A nanobody against a PD(D/E)XK endonuclease domain

The starting design was a nanobody that sat against its target, a PD(D/E)XK endonuclease domain-containing protein from Alphaproteobacteria, mainly through CDR2 and CDR3. All structures and binding outcomes here were computed, and none was measured experimentally.

Target sequence: MNRNAVISLGLARGFNAFLPVYDDGIDFILHSEAEGLLRKVQLKSRWTIDHKYTGRDIWIAFPIQAEWYLMPHDTMLELARRFGITDTGSWRDRGIYSKPRPSKELIAACAPWQFGPGRCCRGRDGTVRN

Starting nanobody: QVQLQESGGGLVQPGGSLRLSCAASGLTLSTYSVGWFRQAPGKEREFVAMIGKGTSFTDYADSVKGRFTISRDNGKNTVYLQMDSLKPEDTAVYYCAAAKHAGFFGFRASVYDSWGQGTQVTVSS

Predicted starting complex, target first:
Amino acid sequence: MNRNAVISLGLARGFNAFLPVYDDGIDFILHSEAEGLLRKVQLKSRWTIDHKYTGRDIWIAFPIQAEWYLMPHDTMLELARRFGITDTGSWRDRGIYSKPRPSKELIAACAPWQFGPGRCCRGRDGTVRN
Amino acid sequence: QVQLQESGGGLVQPGGSLRLSCAASGLTLSTYSVGWFRQAPGKEREFVAMIGKGTSFTDYADSVKGRFTISRDNGKNTVYLQMDSLKPEDTAVYYCAAAKHAGFFGFRASVYDSWGQGTQVTVSS
Repeated sequence: MNRNAVISLGLARGFNAFLPVYDDGIDFILHSEAEGLLRKVQLKSRWTIDHKYTGRDIWIAFPIQAEWYLMPHDTMLELARRFGITDTGSWRDRGIYSKPRPSKELIAACAPWQFGPGRCCRGRDGTVRN
Repeated sequence: QVQLQESGGGLVQPGGSLRLSCAASGLTLSTYSVGWFRQAPGKEREFVAMIGKGTSFTDYADSVKGRFTISRDNGKNTVYLQMDSLKPEDTAVYYCAAAKHAGFFGFRASVYDSWGQGTQVTVSS
């Protein structure tokens, strides 16, 4: 299950995971006690923006090929505006857009947000294994 | 060569404000993610805030959310940390740091390649 894959990546990187009792647009929460950080995560099967996540400090977990990304929704929306995606009828009419095959340029802009299994910064113990 | 220089530290009363600056030479800060870290005597260095490259993304440690604001001025090649409602526990040396690829892991000092020398902030009655 895609949720379990992303949670497993989070655990390997020093986060704990919490499942909300009530689903209000958040599939799970990642929490790093060591860094004092909390990530409210919504899982998607592909690069997706949705107006209902705007301004809520929600992070989108999505795959491109075999790589998971974990990226703030509002940052994805900012990139979408730069790439003209918010000029589409889908976005204008429904406030939702998803991209099954992002352009090479969009993928490059998402690179700092790679979460795994590929590239990763040092984990909790200063060592990263993928 | 690449250099980061913090300024704006000093002594301030509880509830007061300071603005720290991180100015860069030898690199264009707009192409880097920039983070602020702090270290109090006898404690581990800790994350304060970061601003992502190429976007308006910002991230804050829970302890400073709502009180501190990170921003950048690309025309001045400078990143700022506005610190409001200061508390004695904010007393520390503050360091700015720059990294080319600090997105999701921008809260971890190990991803930053360039560091300033630090500026002292003291919050005391």

Numbering runs sequentially along each chain, without an antibody scheme. From CDR2, F57 lay against the target's W59, P72 and W113, S56 hydrogen-bonded to target E78, and D59 formed a salt bridge with target R39. CDR3 presented F104, F105 and F107 to a largely nonpolar surface, while its R108 paired with target E35. Each trial made substitutions in the incumbent, the best nanobody so far, and was judged against it.

The first trial made D59E+F104W, and the target was predicted to be held more weakly. E59 kept the salt bridge to target R39. In CDR3, the tryptophan gained contact with the target's R13 and W113 but gave up L70 and the backbone hydrogen bond to P112. A framework bond from D62 to target G36 also disappeared. The larger ring may have seated differently, though neither substitution was tested alone.

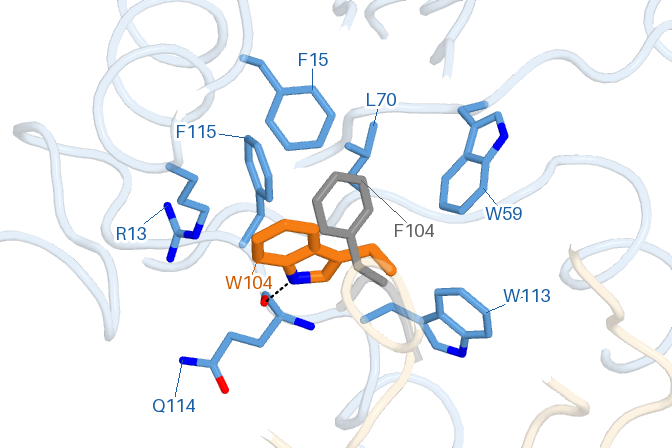
F104W near target F15, W59, L70 and F115, with the old side chain gray, the new one orange and target residues blue. Here and below, any dashes link polar atoms that lie close in one sampled model; the text counts only contacts that most of the models share.

With F57I+V111L, the modelled complex weakened greatly and had no reliable arrangement. Isoleucine replaced the CDR2 ring lying among target W59, P72 and W113, and leucine enlarged a CDR3 contact with target C121. Losing the flat aromatic face was a plausible cause, but the pair left this unresolved.

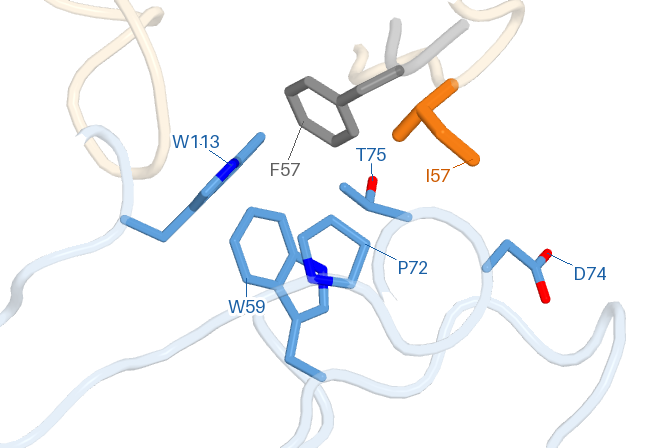
F57I beside target W59, P72 and W113.

S56R+F104W was judged a large loss for predicted binding, and the nanobody could not be placed with confidence. Arginine might have complemented target E78, but it removed the short hydroxyl side chain already bonded there. The bulkier ring at 104 was again a possible contributor.

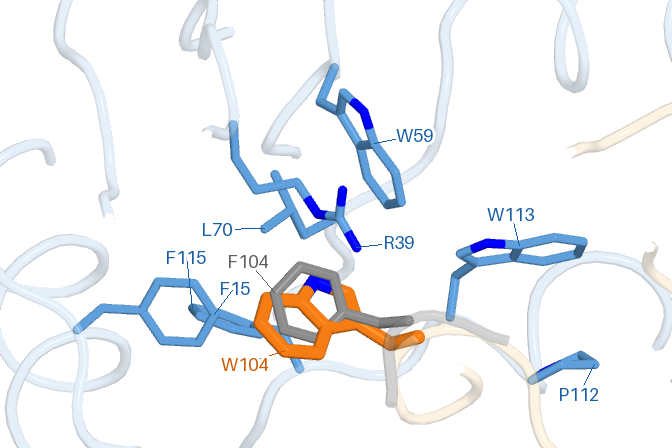
F104W among target F15, R39, W59, L70 and F115.

T55D+F104G appeared to hurt predicted binding severely, leaving no dependable model. Aspartate put a charge where CDR2 met target T75, near the acidic E78. Glycine removed the ring that contacted the target's F15, W59, L70 and F115, probably emptying a hydrophobic pocket.

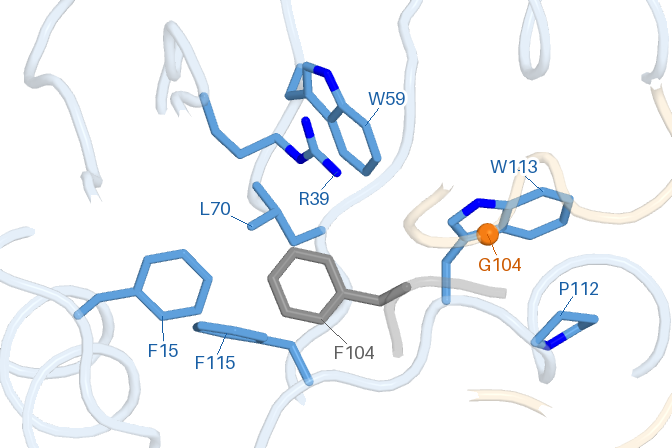
F104G with target F15, W59, L70 and F115.

Under G103K+F104Y, a far looser hold was predicted, with no settled orientation. G103 of CDR3 had only grazed target P112 and W113. Lysine added bulk and charge there, while tyrosine brought a hydroxyl into mostly nonpolar surroundings, and either could have been costly.

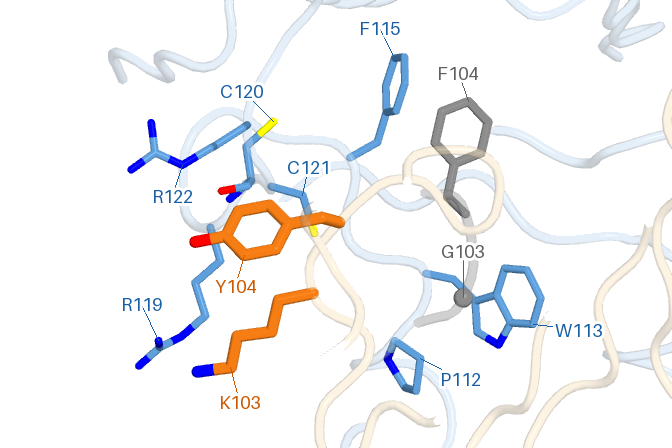
G103K+F104Y laid onto the incumbent's pose, near target P112, W113 and F115.

Owing to R108L, the computed complex weakened. The CDR3 arginine had formed a salt bridge with target E35 and a hydrogen bond to the backbone of target R13. Leucine could make neither and merely brushed E35, which suggested that those polar bonds mattered.

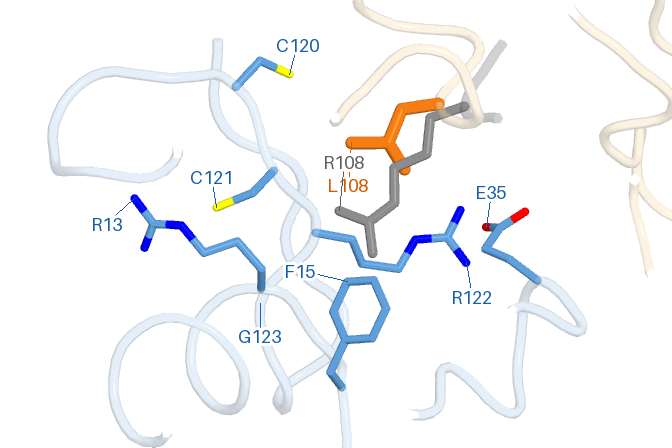
R108L near target R13, F15 and E35.

G103Y+F105I amounted to a heavy predicted loss, and its placement was uncertain. A large ring replaced the glycine, while a smaller, branched side chain replaced the phenylalanine resting against target R13, F115 and C121. The effects of crowding and of lost aromatic contact could not be separated.

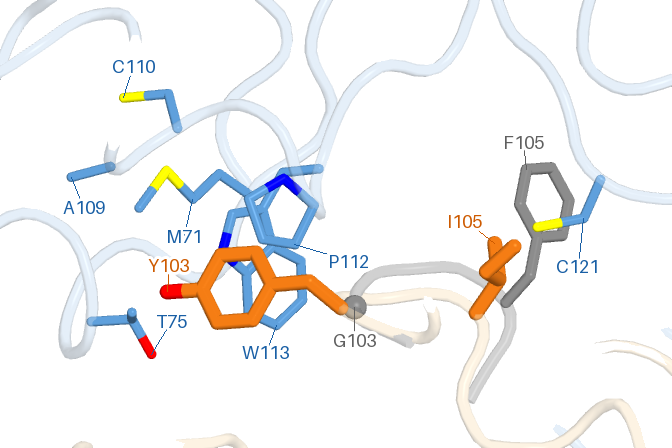
G103Y+F105I superimposed on the incumbent's pose, near target P112, W113 and C121.

G103D alone seemed to harm predicted binding greatly. Yet aspartate made fuller contact with target P112 and W113 than glycine had, and the nanobody's K53 also reached P112. The contacts did not explain the result. The loop may have needed glycine's backbone freedom, or a carboxylate may have been ill suited to these nonpolar rings.

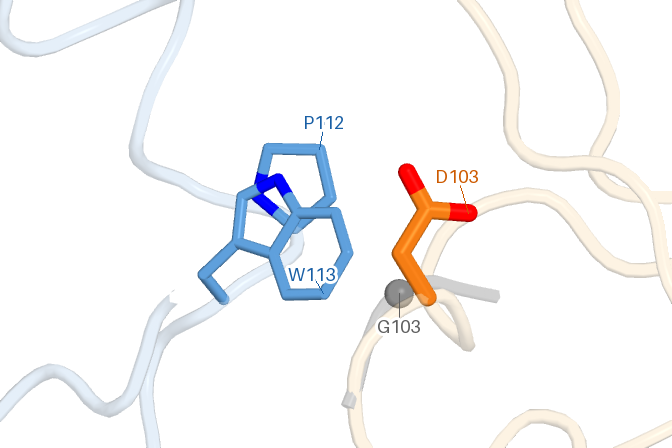
G103D beside target P112 and W113.

With T55V+F107R, the target was expected to be held more tightly, and this variant became the incumbent. Valine kept the CDR2 contact with target T75 and added E78. In CDR3, arginine gave up target F15, kept L37, and hydrogen-bonded to the backbone of E35 and G36, despite the like charge of target R39 nearby. The nanobody's F105 now reached F15, while its D62 and F104 lost their backbone bonds to the target. The arginine's new bonds may have helped, but neither substitution was isolated.

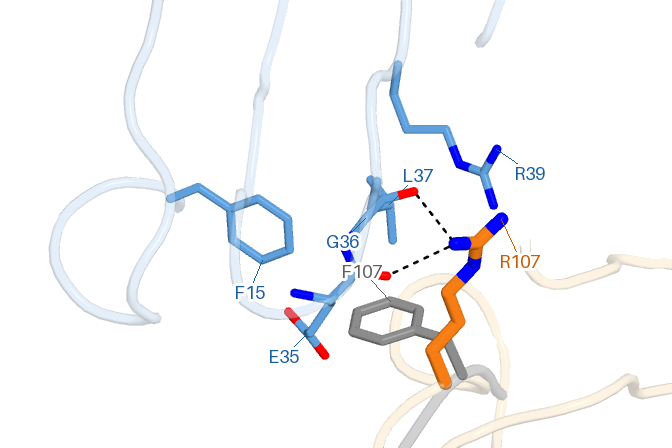
F107R with target F15, E35, G36, L37 and R39.

As a result of R108F, the predicted complex weakened sharply and lacked a credible geometry. Like leucine, phenylalanine could not replace the arginine's bonds to target E35 and R13, so nonpolar bulk seemed a poor exchange.

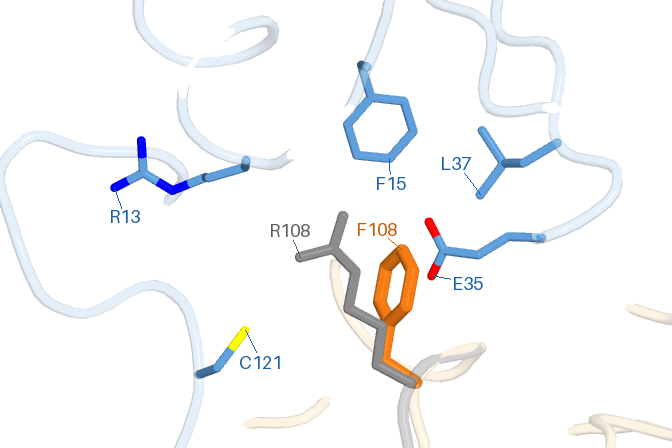
R108F laid onto the incumbent's pose, near target R13, F15 and E35.

G103E+D113F counted as a major setback for computed binding, with no trustworthy pose. The incumbent's G103 now made a backbone hydrogen bond to target P112, which glutamate may have disturbed. D113 of CDR3 had no lasting target contact, so any effect there was presumably indirect.

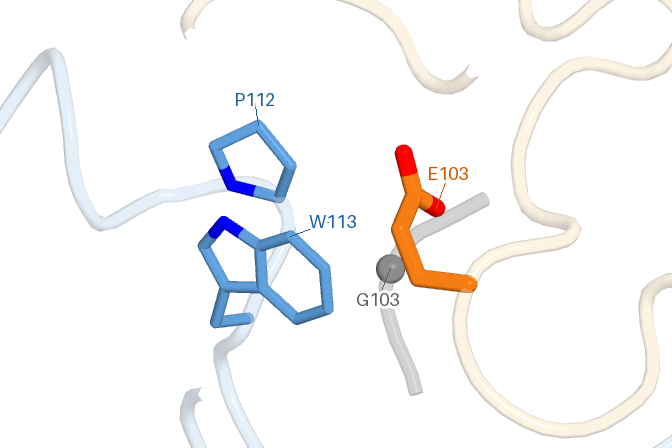
G103E next to target P112 and W113.

R107K appeared highly damaging to predicted binding, and no clear binding mode emerged. Lysine preserved the charge but lacked the flat guanidinium group, which can donate hydrogen bonds to neighbouring carbonyls at once. That geometry was probably what suited the backbone of target E35 and G36.

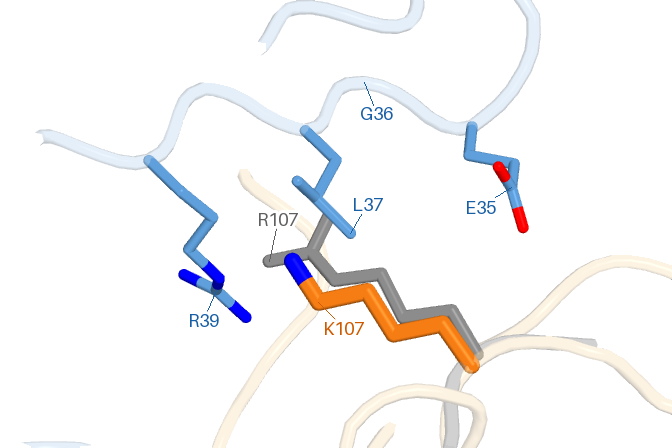
R107K superimposed on the incumbent's pose, with target E35, G36, L37 and R39.

Given V111P+Y112F, the predicted grip was far weaker and the placement unreliable. Neither CDR3 residue steadily contacted the target in the incumbent, so contacts offered no explanation. Proline's rigidity or the missing hydroxyl may have altered the loop's shape.

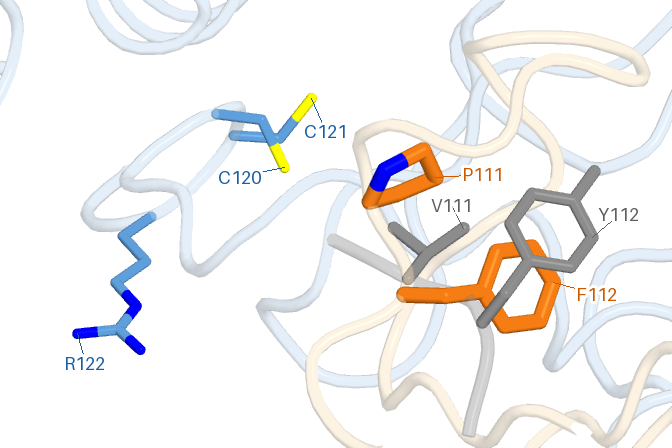
V111P+Y112F near target C120, C121 and R122.

Through S56V+S110P, the modelled complex lost much of its strength and had no defined arrangement. Valine removed the hydroxyl bonded to target E78. Proline constrained CDR3 at a position then making no regular target contact, and either change could have been responsible.

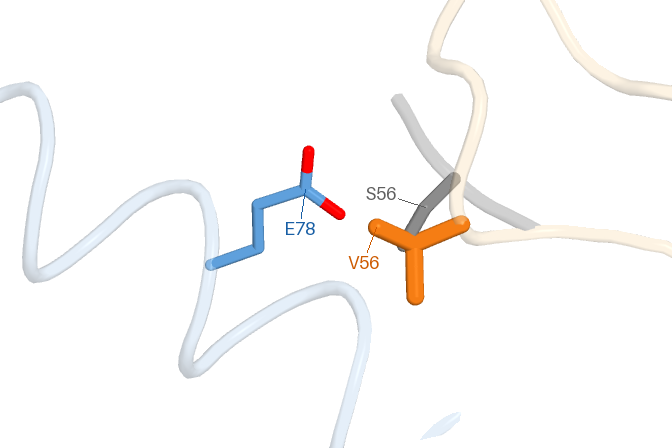
S56V laid onto the incumbent's pose, beside target E78.

H101S was judged a gain for predicted binding and was carried forward. Both histidine and serine made only glancing contact with target A111 and P112, so no new interaction accounted for it. The smaller side chain perhaps let CDR3 settle more easily.

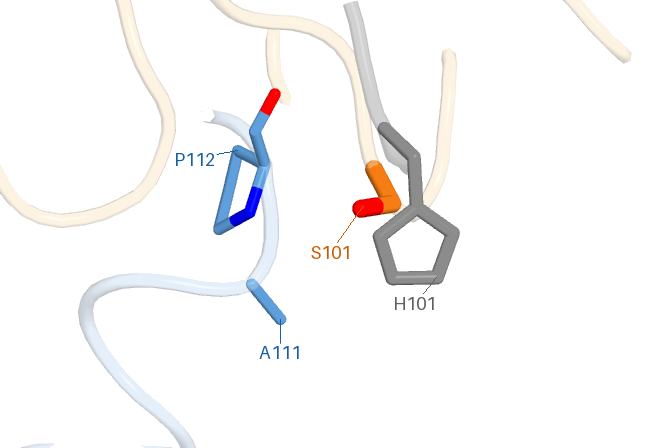
H101S near target A111 and P112.

D59E+R108N seemed to hurt computed binding badly. E59 again preserved the salt bridge to target R39, but the shorter, neutral asparagine lost steady contact with the target. The neighbouring R107 also lost its bonds to the backbone of target E35 and G36, suggesting that R108 helped hold it in place.

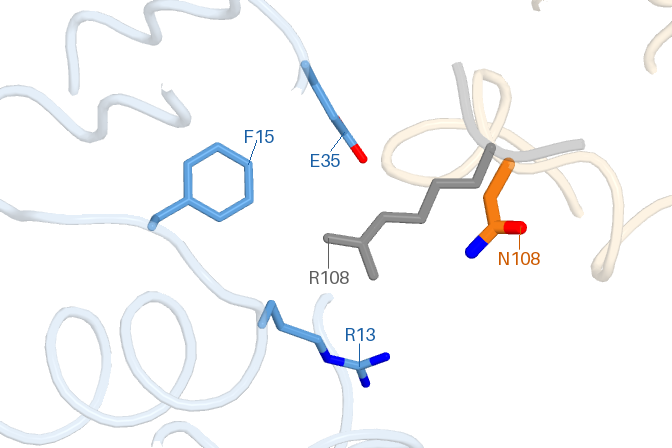
R108N with target R13, F15 and E35.

Once G52E+A109N was adopted, the target was predicted to be held more tightly, making this the incumbent. In CDR2, glutamate reached target P112 and W113 where glycine had made no steady contact, while N109 of CDR3 stayed clear of the target, like the alanine before it. The nanobody's K53 gained contact with P112, and S101 formed hydrogen bonds with target P112 and R119. Filling space at 52 was a plausible benefit, although the substitutions were tested only together.

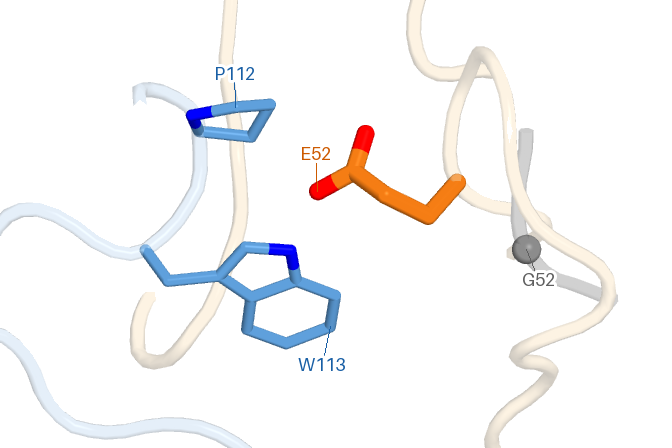
G52E beside target P112 and W113.

Owing to G103L+S110E, the predicted complex weakened greatly and could not be modelled with confidence. Leucine added bulk where the glycine's backbone bonded to target P112. S110 by now lay against target R122 and hydrogen-bonded to its backbone, a close fit that glutamate may have spoiled despite its complementary charge.

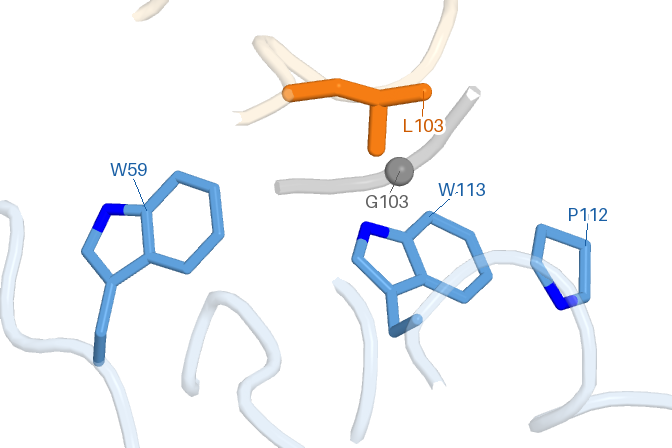
G103L near target W59, P112 and W113.

The best design overall carried G52E+T55V+H101S+F107R+A109N. Its predicted binding was far better than that of the start, and its interface was modelled with confidence.

Final nanobody: QVQLQESGGGLVQPGGSLRLSCAASGLTLSTYSVGWFRQAPGKEREFVAMIEKGVSFTDYADSVKGRFTISRDNGKNTVYLQMDSLKPEDTAVYYCAAAKSAGFFGRRNSVYDSWGQGTQVTVSS

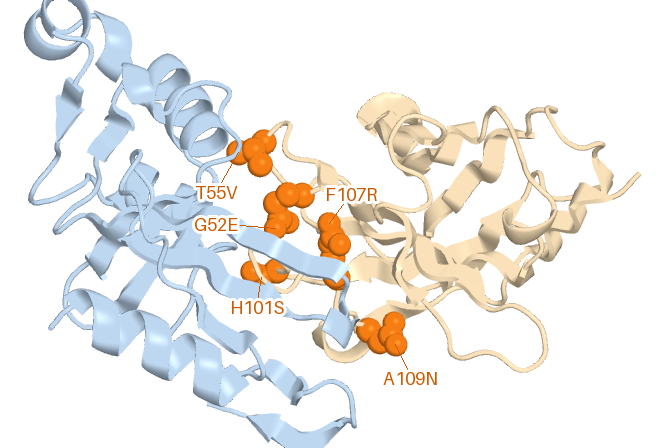
The whole final complex, with the target pale blue, the nanobody pale orange and side chains differing from the start as orange spheres.

The predictions favored an aromatic centre with closely fitted polar bonds around it. The nanobody's F104 sat among target F15, W59, L70 and F115, flanked by F57 against target W59, P72 and W113 and by F105 against target F15, F115 and C121. Every variant altering these rings fared worse, though each carried a second substitution. The clearest preferences were for arginine at 107, facing the backbone of target E35 and G36, arginine at 108, paired with E35, and glycine at 103, beside target P112.

At the margins, the favored design kept S56 for target E78, D59 for target R39 and S110 for target R122. Serine was preferred to histidine at 101, while E52 and V55 were supported only as members of pairs. The predictions argued against any side chain tried at 103, lysine at 107 and neutral residues at 108, and more tentatively against proline at 110 or 111.